The target is a nuclear transport factor 2 family protein from an unclassified Paraburkholderia. Its site combines hydrophobic and polar residues from helices, strands and loops.

Target sequence: MSEATAICELATRFFDAIETGNVQDVEACFSHDAVVWHNFDDLEQHWTKIVPTLAGMIERISDRRYSNRRLVPFSGGFVQQHLLSGVRKDGVRVSLTAALIAEVKDNRITRIDEYIDSAQIPAFLVQV

Starting minibinder, 64 residues long: SFKEKIIKEAEKTPDGEAKKLFEKLAENIDGPEFISLLNELRDKLLDKKPDIVKELIDETSGIF

Predicted complex (target, then binder):
């Protein structure tokens, strides 16, 4: 299996796991020391702080779907652009656009740098 | 809810700049300024109210 194919399979597994709500599979995609950075707050956070928050979003937002996936592997990582959509517990459909650059080593994600349209984030945080 | 959490924190905060920041954040929960207000809240209040500030920041971090 080529490095590019393996990287694409990892990326697909990661986002598919979020769609299905399989938090264990999300955790399994990260290396031990993996960090996540977002453009809107300029914070690096260890994946162990990220995953519980992601699990909360999974619980609140049903029918999660990553659409318009543009996945491009490169040596040691991948870029993905996408639209994330879902339904809040009050029935409102929400969406956001994002692009991310992931670093990959030994078939594990070691870093995500994510650029999100931050105006779209608050709608995903509303708890009913 | 996330908004209710912010409102409750504003209610128990003494009158002043900190209370106004929580109130602004709650008023702008769905608006384009929300993230910038949350960043301001972190910059000004993390040392004074670390538990609630970290909780609010963490809520924004689990979205891909």
């Amino acid at each position: 299996m080529s490095e590019a194919t393996a990287i694409c399979e990892l990326a697909t597994r990661f986002f598919d796991a979020i769609e299905t709500g399989n938090v264990q599979d999300v955790e399994a995609c990260f290396s031990h020391d993996a960090v996540v950075w977002h453009n809107f707050d300029d914070l690096e956070q260890h994946w162990t702080k990220i995953v519980p928050t992601l699990a909360g979003m999974i619980e609140r937002i049903s029918d999660r779907r990553y659409s318009n996936r543009r996945l491009v592997p490169f040596s040691g990582g991948f870029v993905q652009q996408h639209l994330l959509s879902g339904v809040r517990k009050d029935g409102v459909r929400v969406s956001l656009t994002a692009a991310l650059i992931a670093e990959v080593k030994d078939n594990r994600i070691t870093r995500i740098d994510e650029y999100i349209d931050s105006a779209q984030i608050p709608a995903f945080l509303v708890q009913v | 809810s996330f908004k209710e959490k912010i409102i409750k924190e504003a209610e128990k905060t003494p009158d002043g700049e900190a209370k106004k920041l929580f109130e602004k954040l709650a008023e702008n929960i769905d608006g384009p300024e929300f993230i910038s207000l949350l960043n301001e809240l972190r910059d000004k209040l993390l040392d004074k109210k670390p538990d609630i500030v970290k909780e609010l920041i963490d809520e924004t971090s689990g979205i891909f």

At the outset, the binder's last residues, Ile63 and Phe64, lie among target side chains including Phe14, Leu54 and Leu96. Its third helix meets the target's loop at Phe40 to Leu43 and the helix carrying Pro122 and Leu125.

All structures and effects of sequence changes here come from computational predictions, not measurements. Each trial makes replacements in the baseline, the best binder so far.

Problem: What does R42E do in the binder's third helix?

Solution: It is predicted to weaken binding. Binder Arg42 hydrogen-bonds to the backbone of target Asp41 and rests against Leu43. Glutamate cannot donate that bond and may repel the aspartate, though the variant has no reliable placement to confirm this.

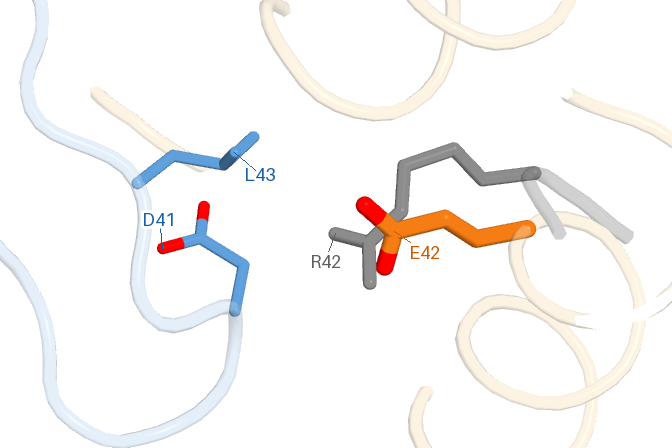
R42E beside target Asp41 and Leu43, with the old side chain gray, the new one orange and target residues blue. Each close-up shows one of several predicted models, with close polar atoms joined by dashes; the discussion ignores those that don't recur across predictions.

Problem: How does F34N/I63A fare?

Solution: Predicted binding weakens. Binder Phe34, in helix 3, lies against target Pro122 and Leu125, while binder Ile63 meets target Leu96. Both replacements remove hydrophobic surface, but the resulting pose is uncertain and neither can be blamed alone.

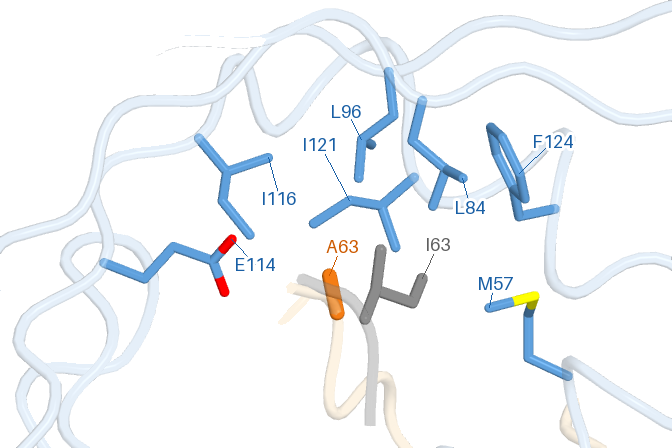
I63A among target residues including Leu96, Ile116 and Phe124.

Problem: What about a neutral amide, R42N?

Solution: This too is predicted to weaken binding. Asparagine can donate a hydrogen bond, but may be too short to reach target Asp41 or cover Leu43 as arginine does. Its own contacts remain unresolved.

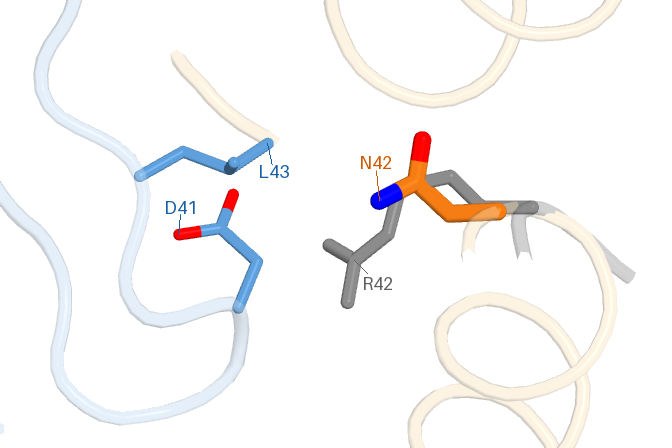
R42N near target Asp41 and Leu43.

Problem: What follows from F64I at the binder's tip?

Solution: The replacement is predicted to strengthen binding and enters the baseline. Ile64 keeps target Phe14 and Ile50, gives up phenylalanine's other packing, and moves its backbone hydrogen bond from target His82 to Tyr66.

Nearby, binder Ser61 gains a bond to target Gln45, binder Gly62 takes over Asp58's backbone bond to target Thr53, and binder Ile63 trades target Leu96 for Ile121. A smaller hydrophobic tip may let this whole segment settle better.

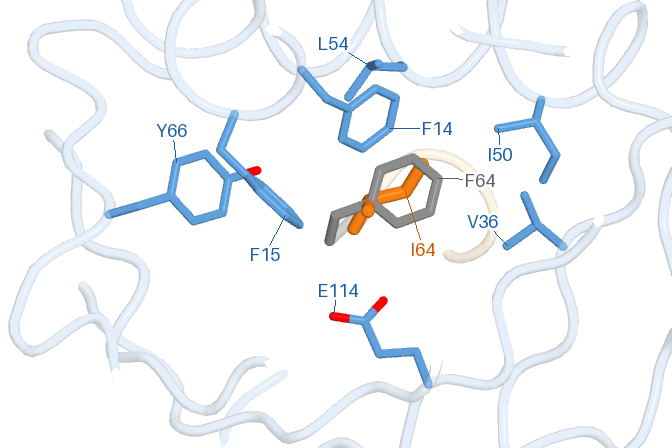
F64I with target residues including Phe14, Ile50 and Tyr66.

Problem: How does I57M/E59W in helix 4 compare?

Solution: Predicted binding is essentially unchanged, so the baseline stands. Binder Trp59 presses against target Arg60 and Leu125, which glutamate only grazes, while binder Met57, like isoleucine, just brushes target Leu43. Binder Ile64 loses target Ile50, perhaps offsetting the added packing.

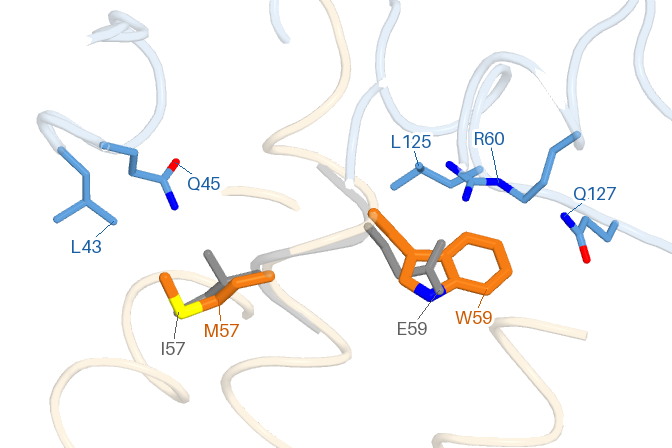
I57M/E59W near target Leu43, Gln45, Arg60 and Leu125.

Problem: What happens with N39Y in helix 3?

Solution: Binding is predicted to weaken sharply. Binder Asn39 hydrogen-bonds to the backbone of target Phe40 and sits against Asp41. Tyrosine is probably too bulky for this close approach, although no dependable pose emerges.

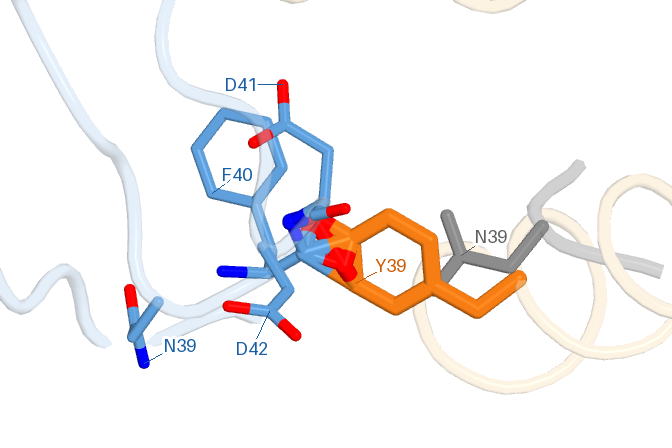
N39Y beside target Phe40 and Asp41.

Problem: What is the effect of I29F/R42V/I57T/E59D?

Solution: The set is predicted to weaken binding greatly. Binder Ile29, Ile57 and Glu59 only skim the target, so the natural suspect is Val42, which cannot make arginine's bond to target Asp41. With combined replacements and an uncertain pose, that remains an inference.

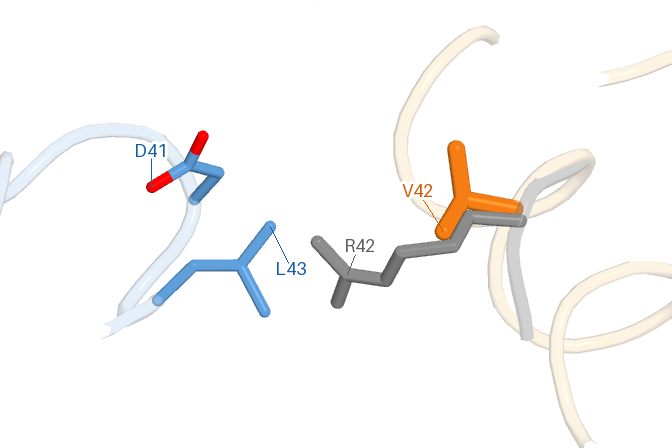
R42V overlaid on the baseline's pose, beside target Asp41 and Leu43.

Problem: Where does T13S/E59W lead?

Solution: The pair is predicted to strengthen binding, and both are kept. Binder Trp59 lies against target Gln127, replacing glutamate's faint contacts, while binder Phe2 loses target Leu125. Binder loop position 13 has no lasting contact before or after. The broad indole ring plausibly helps, but this trial does not isolate it.

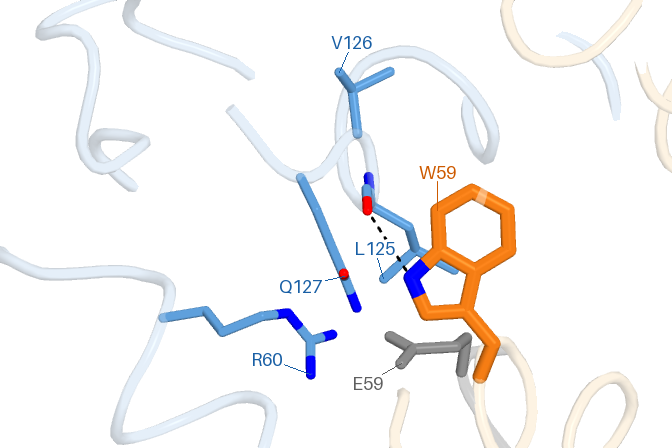
E59W with target Arg60, Leu125, Val126 and Gln127.

Problem: What does L46G do in the loop after helix 3?

Solution: Predicted binding strengthens, and Gly46 joins the baseline. Neither residue steadily touches the target. Elsewhere, binder Phe2 gains packing on target Gln127, while binder Ile57 and Ile64 lose target Leu43 and Ile50, respectively. Glycine may let the helices adjust, but the contacts offer no clear explanation.

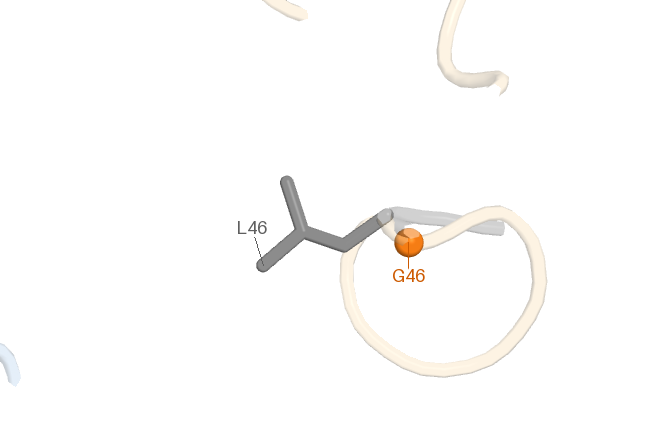
L46G, with no target residue near enough to draw.

Problem: How about D30N, in the loop before helix 3?

Solution: Predicted binding holds about level, and Asp30 stays. Both side chains graze target Pro122, and asparagine also brushes target Val126, suggesting that charge matters little at this edge.

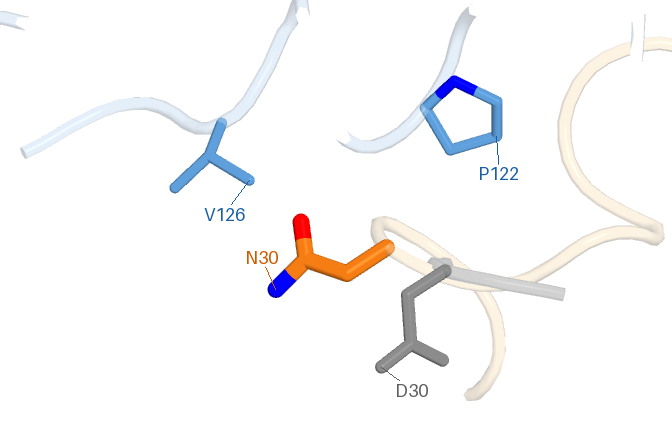
D30N near target Pro122 and Val126.

Problem: What comes of F2E/R42I/G62A/I63L?

Solution: Together they are predicted to weaken binding severely. Binder Glu2 loses phenylalanine's hold on target Gln127, and binder Ile42 lets go of target Asp41 and Leu43. Binder Ala62 meets target Thr53, and binder Leu63 keeps the backbone bond to target His38 and much of its packing. Positions 2 and 42 therefore look the likelier causes.

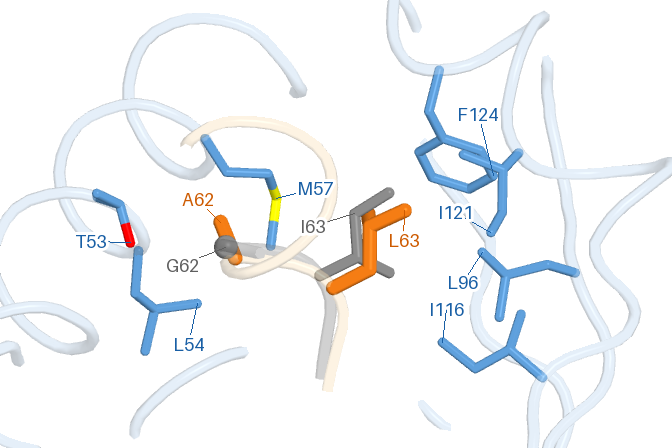
G62A/I63L among target residues including Thr53, Leu96 and Phe124.

Problem: How does R42E behave in the present baseline?

Solution: It is predicted to weaken binding markedly. Binder Glu42 makes no stable contact, forfeiting both the bond to target Asp41 and the packing on Leu43. Arginine's long stem and hydrogen-donating tip seem well matched to this acidic loop.

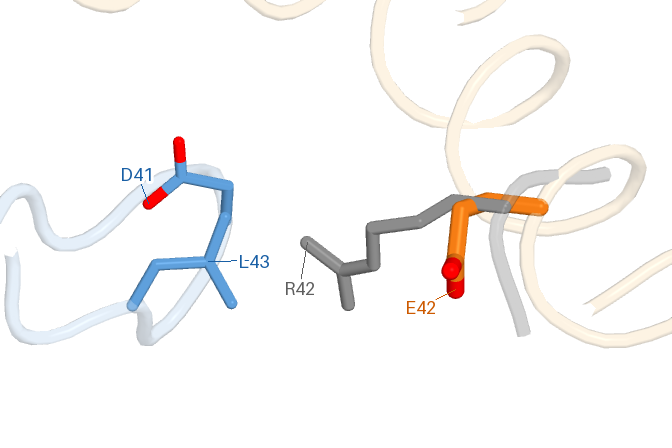
R42E alongside target Asp41 and Leu43.

Problem: What about F2L/I29V/N39T/R42E?

Solution: Predicted binding weakens greatly. Binder Thr39 and Glu42 lose the backbone bonds to target Phe40 and Asp41, and binder Leu2 gives up target Gln127, merely skimming Leu125. Binder position 29 still grazes target Pro122. Since R42E alone is so costly, the others' share is unknown.

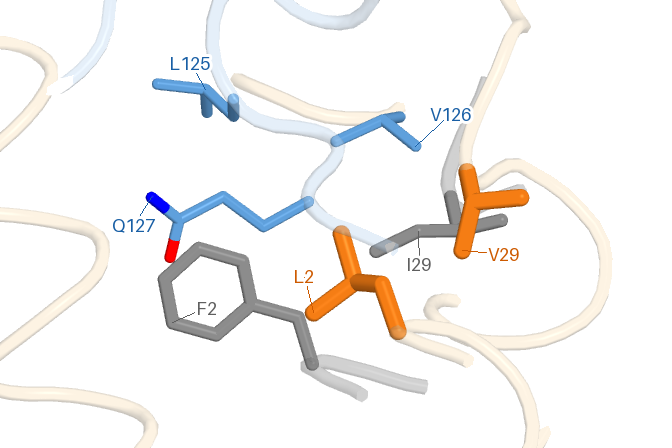
F2L/I29V with target Leu125, Val126 and Gln127.

Problem: What does I64E do at the tip?

Solution: Binding is predicted to weaken. Binder Ile64 packs against target Phe14 and bonds through its backbone to Tyr66. Glutamate instead bonds to target His38 and His82 and touches Leu54, but sits near target Glu114. Charge repulsion and lost hydrophobic packing probably outweigh the new bonds.

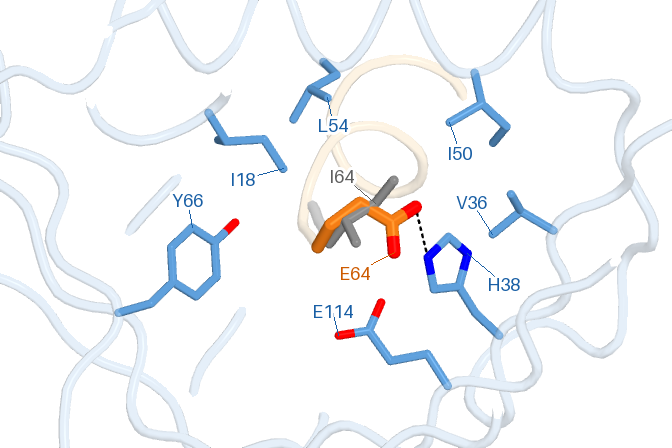
I64E among target residues including His38, Leu54, Tyr66 and Glu114.

Problem: How does F22L/D30N/I52V/I57M fare?

Solution: The combination is predicted to strengthen binding and becomes the baseline. Binder positions 22 and 52, in helices 2 and 4, have no steady target contact either way. Binder Asn30 only brushes target Pro122 and Val126, as binder Met57 does target Leu43. Binder Ser61 switches its hydrogen bond from target Gln45 to Thr53. Internal repacking may be responsible, but no single replacement earns the credit.

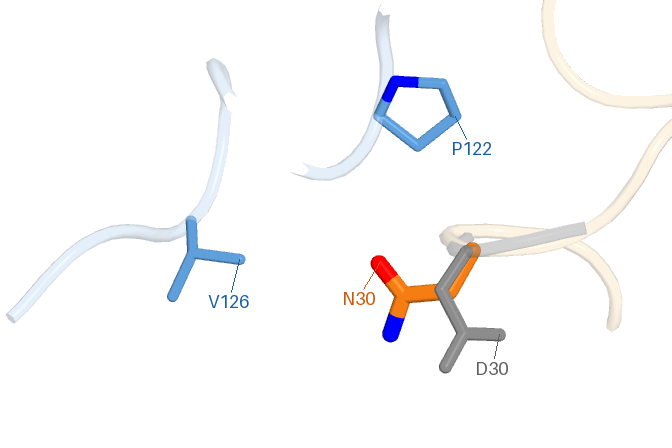
D30N beside target Pro122 and Val126.

Problem: What happens with a different aromatic, W59F?

Solution: It is predicted to weaken binding substantially. Binder Phe59 retains target Arg60 and Leu125 but loses Gln127, and binder Ile63 loses target Phe124. Tryptophan's larger ring appears to span this patch in a way phenylalanine cannot.

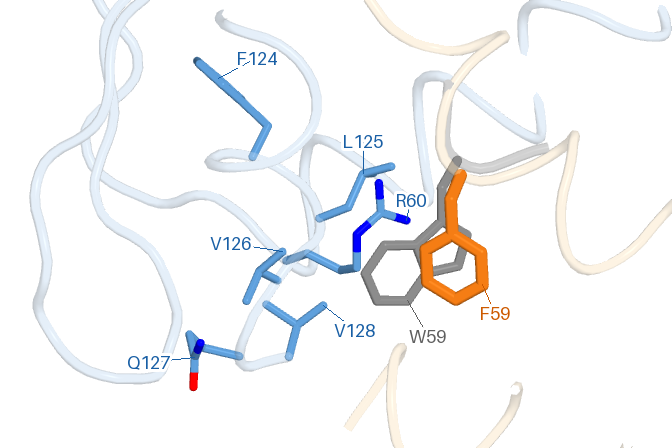
W59F with target residues including Arg60, Phe124, Leu125 and Gln127.

The best design carries T13S/F22L/D30N/L46G/I52V/I57M/E59W/F64I and is predicted to bind far more strongly than the start.

Final sequence: SFKEKIIKEAEKSPDGEAKKLLEKLAENINGPEFISLLNELRDKLGDKKPDVVKELMDWTSGII

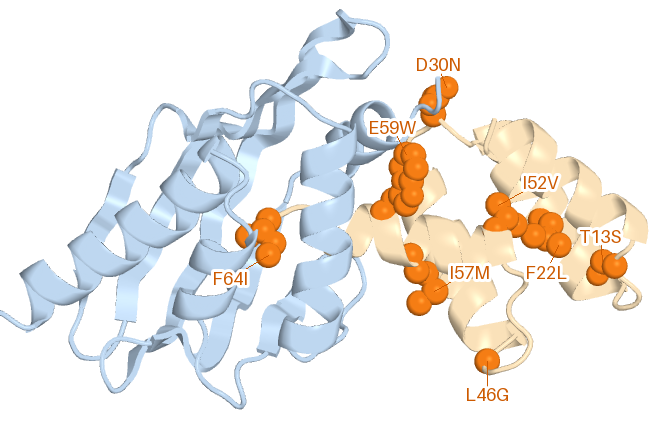
The final complex, with the target pale blue, the binder pale orange and side chains that differ from the start as orange spheres.

For this target, the predictions favor a binder that hydrogen-bonds to the backbone of target Phe40 and Asp41, through Asn39 and the long Arg42. They favor an aliphatic tail, with binder Ile63 against target Leu96, Ile116, Ile121 and Phe124, binder Ile64 against target Phe14, and their backbones bonded to target His38 and Tyr66. A large aromatic, binder Trp59, covers target Arg60, Leu125 and Gln127. Binder Phe2, Phe34 and Ile35 add hydrophobic packing, and binder Asp58 forms a salt bridge with target Lys49, though none of these is tested alone.

In the binder, the predictions argue against shorter or acidic side chains at position 42, tyrosine at 39, a smaller ring at 59 and negative charge at 64.